The target is a bacterial Clp ATPase C-terminal domain-containing protein.

Target sequence: MDELRRHFRPEFLNRIDDVVLFKPLTMPEIERVVDLLTEDLRHRLADRRLDLRLTEAARRHIADQGFDPVYGARPLRRFIQREVETRIGRALLAGDIADGSTVTADAEAGHLTIHIAEPAAAAPHAPH

Starting nanobody, numbered sequentially along the chain: EVQLVESGGGLVQAGGSLRLSCVASGISIKDHFLAWYRQPPGNERDWVATITLTKTYYADSVKGRFTVSRDNAKNTLYLQMNSLEPEDTATYYCWDYSTEIWGQGTLVTVSS

The predicted pose of the binder on its target:
């Protein structure tokens, strides 16, 4: 413990995507990393007036497929870029997407699925 | 009470094999990520292997020699250890990522 602190700068010890010192990574921490990594994407989609949702199945699938017990969150970042962001980008390029549409990432049969639903007509929409 | 109990440790000659078990009680491990760690004498706990829902991972030092598996019906995590080396001498612990619980450990001693 004390030996490691002598060799690391404080900012390294505060990094969220690394398990600091000797505590193993936990499932709540993995899930938090998934949420943080998708937040930037949510921000960009909000700029296009799109809402992003992840089902519990999608969050679990992303954690399972993108997790690495040694490297933590770094593989999760690349997985989300490849499997979520790229699929959404292809869908956006393919057609007319109404403002206020909801992009839902779900998982079924071992596969991540991306669905885009237009907003309900004439009804106020809940946040997200 | 939620518990993880390791067993199967012992004294073995270099080149030998052991199979460790970790039995869970008080929870089902079916949808959990699980790991084996080991603590060599006088050292910190080192990661050995992890099993997720669909994948397994191994530390470089054990890759090709150790196999992690599970039997959800028996609520048990396994570590098959082949071609054991003196450097594998340690207390082996199982870890459940979801409950954040360690087992009590099982000692493996590999003689040269």
């Amino acid at each position: 413990m004390d030996e490691l602190r002598r060799h690391f700068r404080p900012e390294f010890l505060n990094r969220i995507d690394d398990v600091v010192l000797f505590k193993p990574l936990t499932m709540p921490e993995i899930e938090r990393v998934v949420d943080l990594l998708t937040e930037d994407l949510r921000h960009r989609l909000a700029d296009r007036r799109l809402d992003l949702r992840l089902t519990e199945a999608a969050r679990r699938h992303i954690a399972d497929q993108g997790f690495d017990p040694v490297y933590g969150a770094r593989p999760l970042r690349r997985f989300i870029q490849r499997e979520v962001e790229t699929r959404i980008g292809r869908a956006l390029l393919a057609g007319d997407i109404a403002d206020g549409s909801t992009v839902t990432a779900d998982a079924e049969a071992g596969h991540l699925t991306i669905h885009i639903a237009e907003p309900a007509a004439a009804a106020p929409h809940a946040p997200h | 009470e939620v518990q993880l109990v390791e067993s199967g440790g012992g004294l073995v000659q270099a080149g030998g094999s052991l199979r460790l078990s970790c039995v869970a009680s008080g929870i089902s491990i079916k949808d959990h990520f699980l790991a084996w760690y080991r603590q060599p004498p006088g050292n910190e706990r080192d990661w050995v292997a992890t099993i997720t829902l669909t994948k397994t991972y191994y530390a470089d030092s054990v890759k090709g020699r150790f196999t992690v598996s599970r039997d959800n019906a028996k609520n048990t995590l396994y570590l098959q250890m082949n071609s054991l080396e003196p450097e594998d001498t340690a207390t082996y612990y199982c870890w459940d990522y979801s409950t954040e619980i360690w087992g009590q450990g099982t000692l493996v001693t590999v003689s040269s």

All structures and effects described here are computed predictions, unverified by experiment.

## Variant 1

Predicted binding change for Thr54Glu, Lys55Arg, Tyr57Val and Glu100Gly: a large increase. In the binder's CDR2, Arg55 forms a salt bridge with target Asp64 and hydrogen-bonds to the backbone of Asp64 and Phe67, where lysine bonded to that of Gln65. Glu54 reaches target His61 and keeps a bond to Gln65, though its charge lies close to Asp64. These gains plausibly outweigh what Val57 and Gly100 give up: a bond to the target's Phe67 backbone and most contact with Pro69 and Thr26. This variant becomes the template for further swaps.

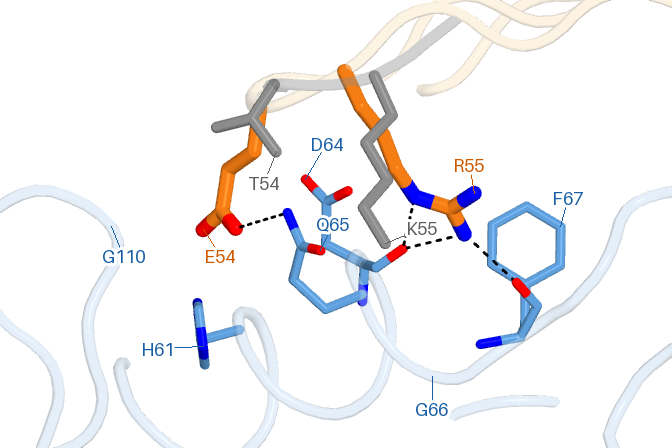
Thr54Glu and Lys55Arg beside target His61, Asp64, Gln65 and Phe67, with old side chains gray, new ones orange and target residues blue. Only one of the repeated predictions is pictured each time, with dashes for its possible hydrogen bonds; a bond that most other predictions lack is treated as absent in the text.

## Variant 2

For the Phe33Leu, Thr50Asn, Thr52Gln and Glu54Asp variant, binding probably deteriorates sharply. No reliable complex emerges, so the cause is uncertain. In the template, CDR1's Phe33 lies against target Met27, Asp64 and Phe67, a surface leucine may cover less well. Aspartate at binder position 54 would keep the charge near target Asp64 with less reach toward His61.

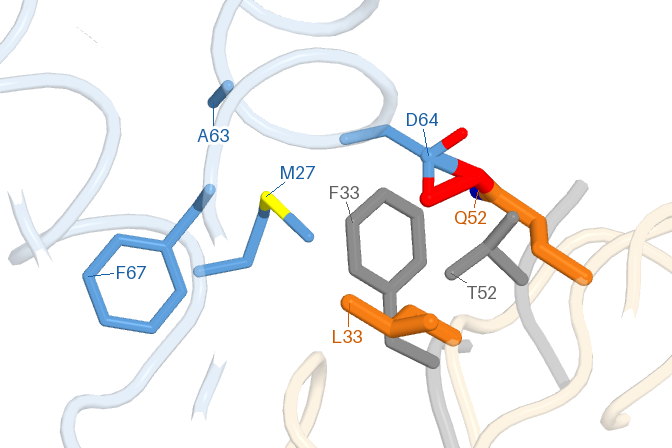
Phe33Leu and Thr52Gln near target Met27, Asp64 and Phe67.

## Variant 3

Compared with the template, the binder carrying Thr50Val, Leu53Tyr, Glu54Leu and Arg55Lys shows a large predicted loss of affinity. Val50 and Tyr53 preserve their predecessors' contacts, but Leu54 cannot hydrogen-bond to target His61 or Gln65 through its side chain. Lys55 keeps the backbone bonds yet loses the salt bridge to target Asp64, suggesting that positive charge alone does not replace arginine's broad guanidinium group.

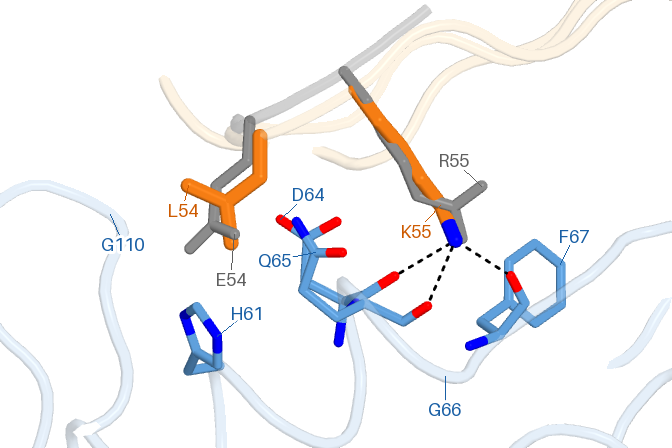
Glu54Leu and Arg55Lys near target His61, Asp64, Gln65 and Phe67.

## Variant 4

Predicted binding change for Thr50Glu, Thr52Arg, Glu54Thr and Arg55Val: a large decrease. Arg52 takes over the bonds to the target's Asp64 and Phe67 backbone that Val55 cannot make, but forms no salt bridge. Thr54 falls short of target His61, and Glu50 only grazes Pro69. Moving the arginine within CDR2 apparently recovers just part of its role.

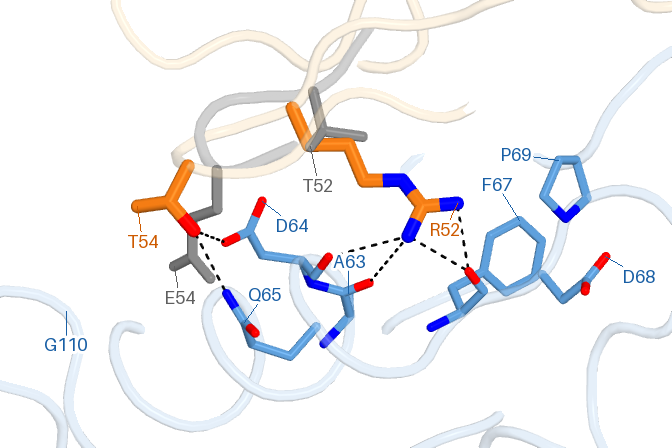
Glu54Thr and Thr52Arg near target Asp64, Gln65 and Phe67.

## Variant 5

With Glu54Ser, Arg55Ile, Tyr97Phe and Gly100Glu, binding probably weakens greatly. The binder's placement is too uncertain to read contacts from. Losing both charged CDR2 side chains seems a likelier cause than the CDR3 swaps, which only remove a hydroxyl and restore a starting residue.

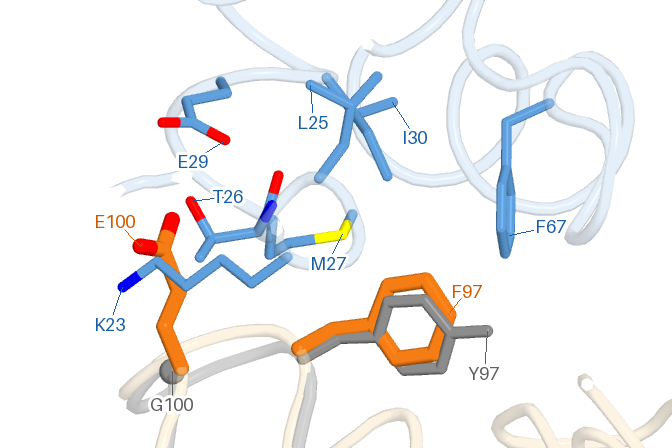
Tyr97Phe and Gly100Glu laid onto the template's pose, near target Thr26, Met27 and Phe67.

## Variant 6

Against the template, the binder carrying Leu53Tyr, Glu54Asn, Arg55Thr and Ser98His shows a steep drop in predicted affinity. It has no dependable docked position. Asn54 and Thr55 are polar but shorter and neutral, so they may fail to rebuild the network around target His61 and Asp64.

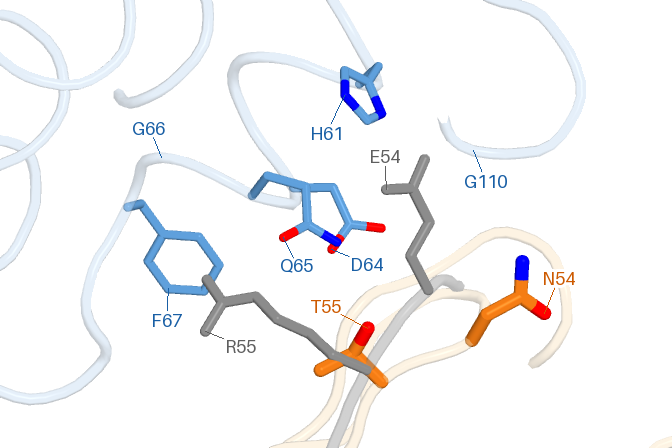
Glu54Asn and Arg55Thr laid onto the template's pose, near target His61, Asp64 and Gln65.

## Variant 7

Predicted binding change for Lys30Ser, Phe33Trp, Glu54Ser and Val57Phe: a large decrease. Binder position 30 stays off the interface. Trp33 extends to target Ile30 and Ala63, and Phe57 rests on Asp68 and Pro69. However, Ser54 loses target His61, and the unchanged Arg55 loses its salt bridge. The extra aromatic contact seems unable to make up for a weakened polar network.

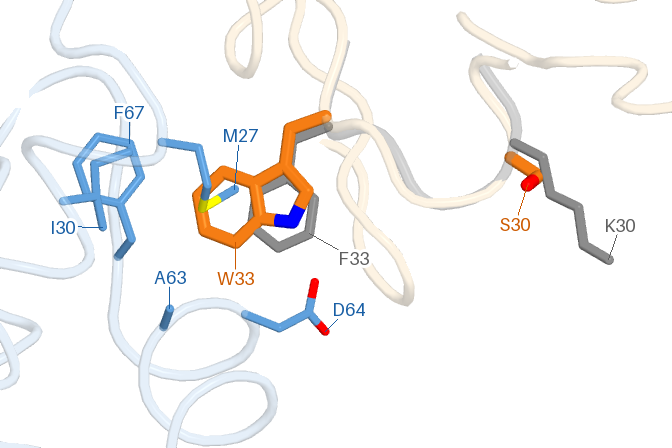
Phe33Trp and Lys30Ser, with target Met27, Ile30, Ala63 and Phe67.

## Variant 8

For the Leu53Ile, Val57Leu, Tyr97Ala and Ser98Gly variant, binding probably improves. Leu57 reaches target Pro69, which valine only brushed, and Ile53 keeps the backbone bond to target Asp64. Ala97 gives up target Phe67 but sits against Met27, retaining their backbone-to-backbone bond, while Gly98 remains peripheral.

The binder's Phe33 now also touches target Ile30 and Ala63, and its Trp95 gains Leu25. Smaller CDR3 side chains may let the nonpolar surfaces settle closer, though no swap is isolated. This is the new template.

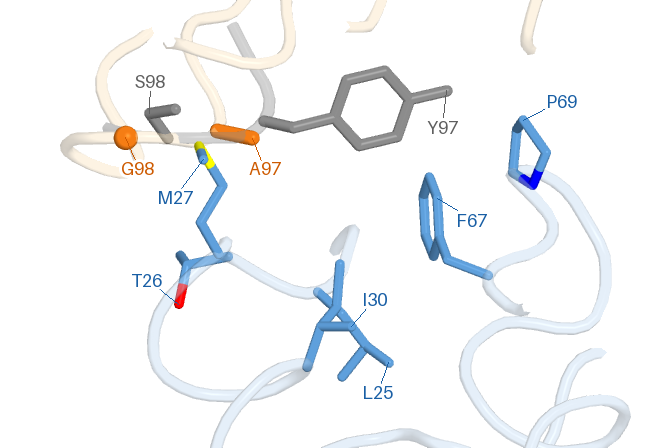
Tyr97Ala and Ser98Gly near target Leu25, Met27, Ile30 and Phe67.

## Variant 9

Relative to the new template, the binder carrying Phe33Met, Thr52Asn, Leu57Phe and Gly98Ala shows a large predicted loss of affinity. Met33 holds target Met27 and Phe67 but lets go of Ile30, Ala63 and Asp64. Asn52 bonds to the backbone of target Asp64, while Ile53 loses its bond to that residue and Glu54 loses His61. Phe57 adds contact with target Asp68, apparently too little to compensate.

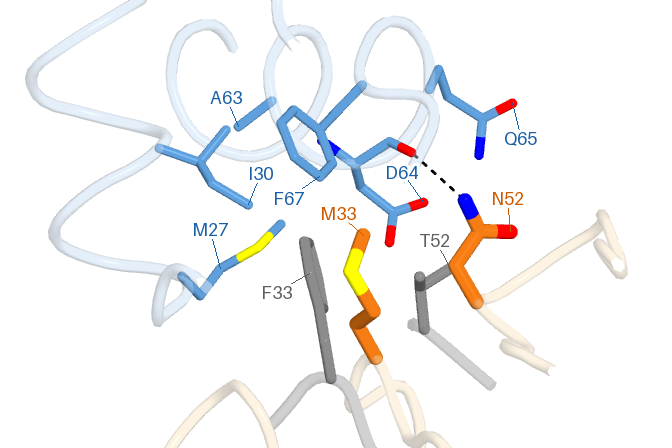
Phe33Met and Thr52Asn near target Met27, Ile30, Asp64 and Phe67.

## Variant 10

Predicted binding change for Asp31Asn, Ile53Val, Leu57Phe and Gly98Ile: a large decrease. No convincing arrangement is found, although Phe33, Glu54 and Arg55 are retained. A branched side chain at binder position 98 might crowd target Met27 or restrict CDR3, but the template's contacts do not settle this.

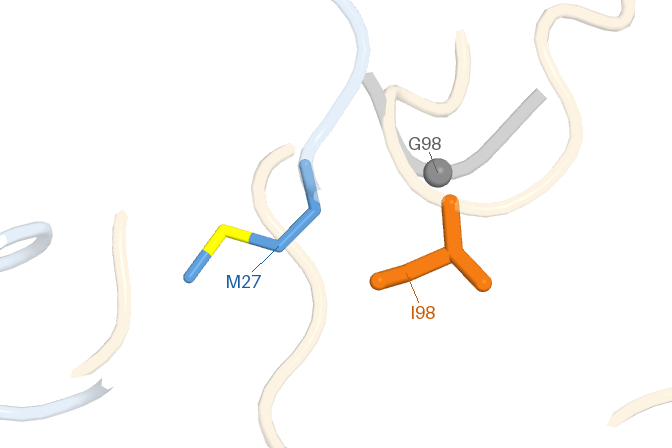
Gly98Ile beside target Met27.

## Variant 11

For the Phe33Tyr, Ile53Glu, Glu54Ser and Ala97Gln variant, binding probably deteriorates. Tyr33 gains a bond to the target's Asp64 backbone but loses Ile30 and Ala63. Glu53 brings a negative charge near target Asp64 and loses the backbone bond, while Ser54 misses His61. Gln97 adds a bond to the target's Leu25 backbone and contacts with Thr26 and Phe67, which may soften the loss.

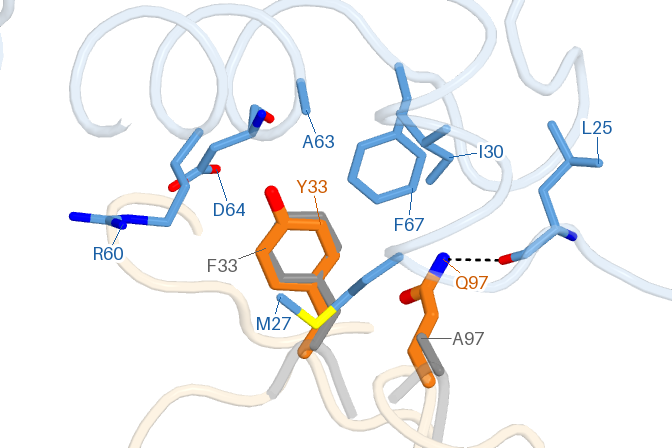
Phe33Tyr and Ala97Gln near target Leu25, Met27, Asp64 and Phe67.

## Variant 12

Compared with the template, the binder carrying Ile53His, Leu57Asp, Gly98Asp and Gly100Pro shows much lower predicted affinity. It docks differently: Asp98 pairs with target Arg77, Pro100 lies on Phe67, Pro69 and Gly72, Asp57 moves to Leu36, and His53 has no lasting contact. A charge where leucine met target Pro69, together with a stiffer CDR3, may disfavor the original fit.

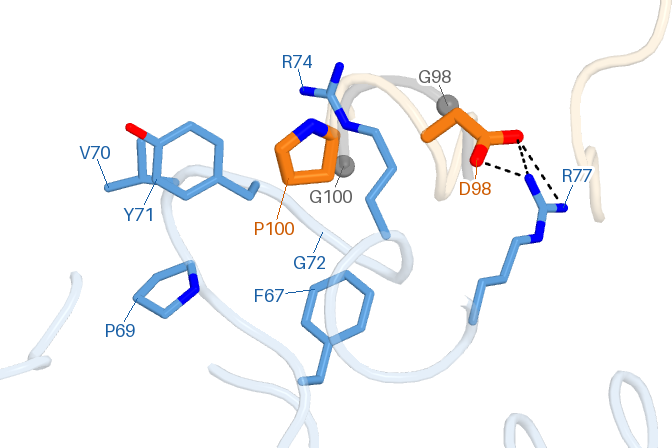
Gly100Pro and Gly98Asp near target Phe67, Pro69, Arg74 and Arg77, with the old binder laid onto the new pose.

## Variant 13

Predicted binding change for His32Phe, Glu54Asn, Arg55His and Ala97Met: a large decrease. The complex is too uncertain to interpret. Histidine is shorter than arginine and mostly neutral, so His55 would probably be a poor partner for target Asp64. The nonpolar bulk added near target Met27 cannot be judged separately.

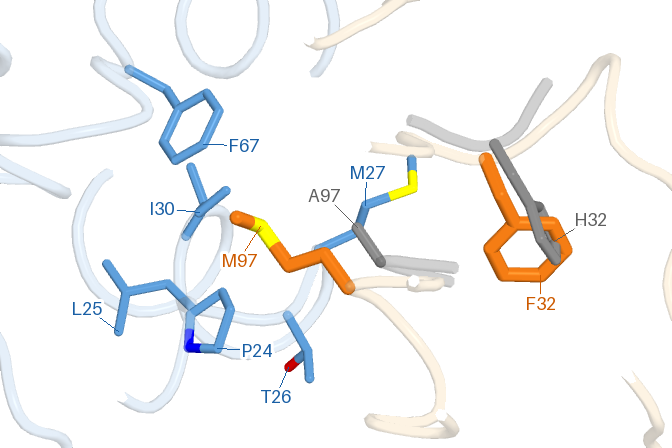
Ala97Met and His32Phe laid onto the template's pose, near target Met27, Ile30 and Phe67.

## Variant 14

With Phe33Gln, Thr50Ser, Glu54Asn and Ala97Ser, binding probably falls sharply. Gln33 retains only target Met27, Ser50 hardly reaches Pro69, and Ser97 keeps just its backbone bond to Met27. Asn54 bonds to target Asp64 rather than His61 and Gln65, and Arg55's salt bridge disappears. Both the nonpolar packing and the polar network thin out, which likely explains the drop.

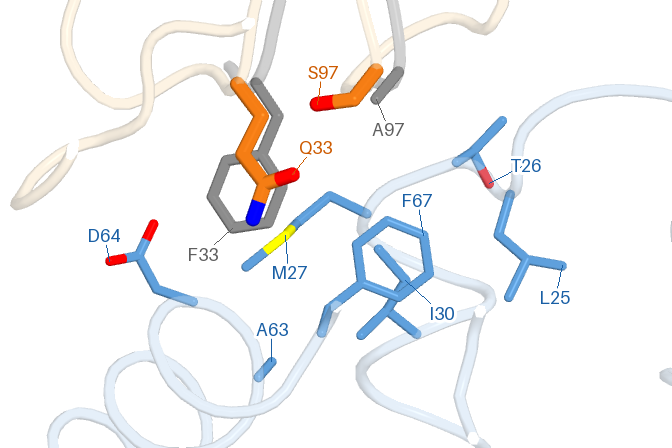
Phe33Gln and Ala97Ser near target Met27, Ile30, Ala63 and Phe67.

## Variant 15

Against the template, the binder carrying Phe33Tyr, Ile53Leu, Arg55Ala and Gly98Val shows a large predicted loss of affinity. It cannot be placed reliably. Leu53 was tolerated in earlier designs, whereas Ala55 removes the side chain that bonded to target Asp64 and Phe67, making it a likely contributor. Val98 might also crowd the edge of the site.

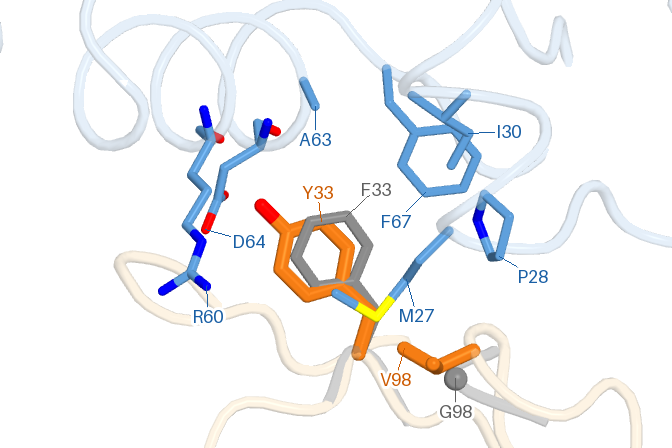
Phe33Tyr and Gly98Val laid onto the template's pose, near target Met27, Pro28, Asp64 and Phe67.

## Variant 16

Predicted binding change for Thr52Asn, Glu54Lys, Gly98Leu and Gly100Ser: a large decrease. No trustworthy complex results. Lys54 might seem a natural partner for target Asp64, but it cannot accept hydrogen bonds as glutamate does, and it puts a positive charge next to the binder's Arg55. Any of the other swaps could share responsibility.

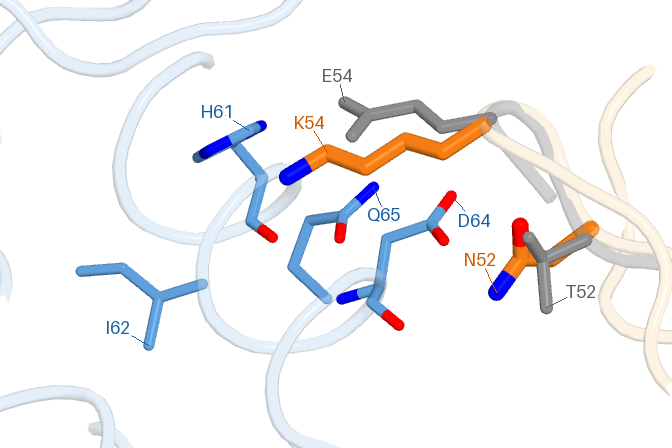
Glu54Lys and Thr52Asn laid onto the template's pose, near target His61, Asp64 and Gln65.

## Variant 17

For the Thr52Ile, Glu54Asp, Trp95Phe and Ala97Gly variant, binding probably deteriorates greatly. The docking is unresolved, leaving only the template's contacts as a guide. Ile52 lacks a hydroxyl for bonding to target Asp64, Asp54 has less reach, and Phe95 offers a smaller ring to target Pro24, Leu25 and Thr26.

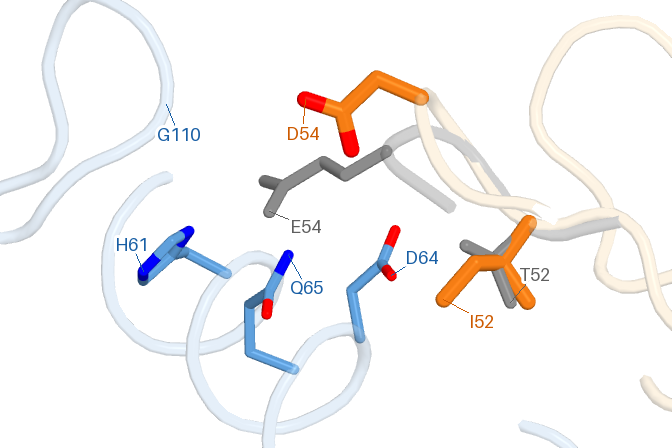
Glu54Asp and Thr52Ile laid onto the template's pose, near target His61, Asp64 and Gln65.

## Variant 18

Compared with the template, the binder carrying Asp31Tyr, Phe33Leu, Glu54Leu and Ala97Gly shows a predicted loss of affinity. Tyr31 makes no stable contact, Leu33 covers only target Met27 and Phe67, and Gly97 keeps only the backbone bond to Met27. Leu54 lies along target His61, Asp64 and Gln65 without glutamate's side-chain bonds. Arg55's salt bridge survives, which may be why the loss is smaller than in variant 3, which also carried Leu54.

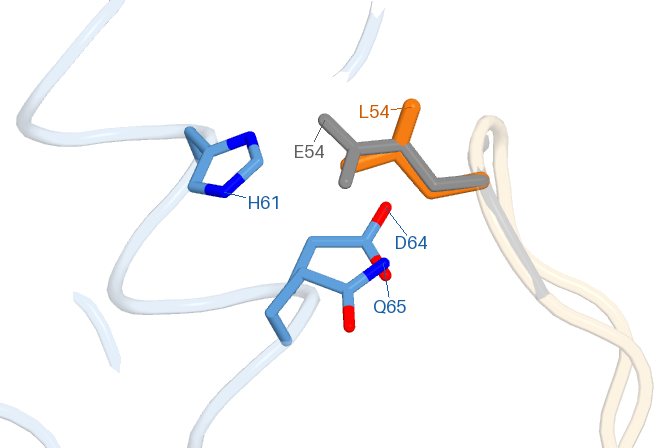
Glu54Leu beside target His61, Asp64 and Gln65.

## Variant 19

Predicted binding change for Thr50Asp, Ile53Leu, Trp95Phe and Gly100His: a large decrease. The binder finds no well-defined position. Asp50 would set a charge against the nonpolar ring of target Pro69, and Phe95 would reduce coverage of target Pro24 through Thr26. Both are plausible costs, though neither is tested alone.

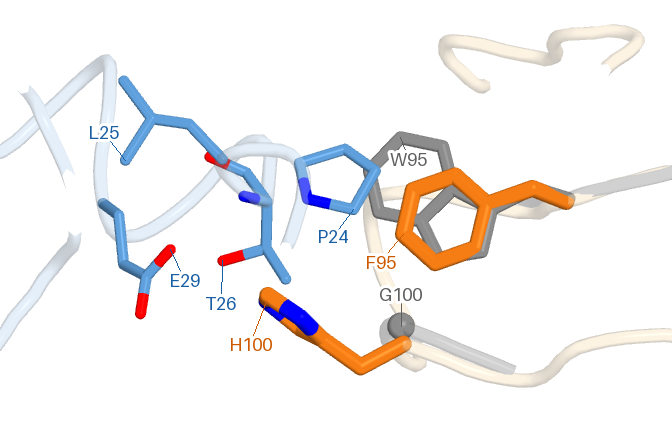
Trp95Phe and Gly100His laid onto the template's pose, near target Pro24, Leu25 and Thr26.

## What the predictions favor

The best design is variant 8, with a confidently modelled interface and far better predicted binding than the start. It carries Leu53Ile, Thr54Glu, Lys55Arg, Tyr57Leu, Tyr97Ala, Ser98Gly and Glu100Gly.

Final sequence: EVQLVESGGGLVQAGGSLRLSCVASGISIKDHFLAWYRQPPGNERDWVATITIERTLYADSVKGRFTVSRDNAKNTLYLQMNSLEPEDTATYYCWDAGTGIWGQGTLVTVSS

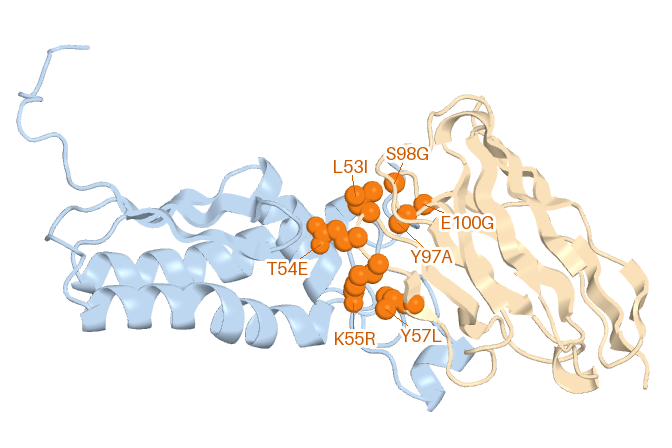
The final complex, with the target pale blue, the binder pale orange and side chains that differ from the start as orange spheres.

Swaps always came in groups, so preferences at single positions are inferences. Around the target helix bearing His61, Asp64 and Gln65, the predictions favor a precise polar network from CDR2. Thr52 and the backbone of residues 53 and 54 bond to target Asp64, Glu54 reaches His61 and Gln65, and Arg55 supplies the salt bridge and bonds to the target backbone. Every variant that replaces Glu54 or Arg55 fares worse, even with similarly charged aspartate or lysine.

Elsewhere they favor well-fitted nonpolar contact. The binder's Phe33 spans target Met27, Ile30, Ala63 and Phe67. Its Trp47, Thr50 and Leu57 gather on target Pro69, while Tyr37, Trp95 and Trp102 meet target Pro24. Small residues suit binder positions 97, 98 and 100, with Ala97 resting on target Met27 and bonding to its backbone.

The changes to avoid, on these predictions, are shortening the side chains at binder positions 54 and 55, replacing Phe33 or Trp95, enlarging position 98, and placing acidic residues at 50 or 57 against target Pro69 or at 53 beside target Asp64.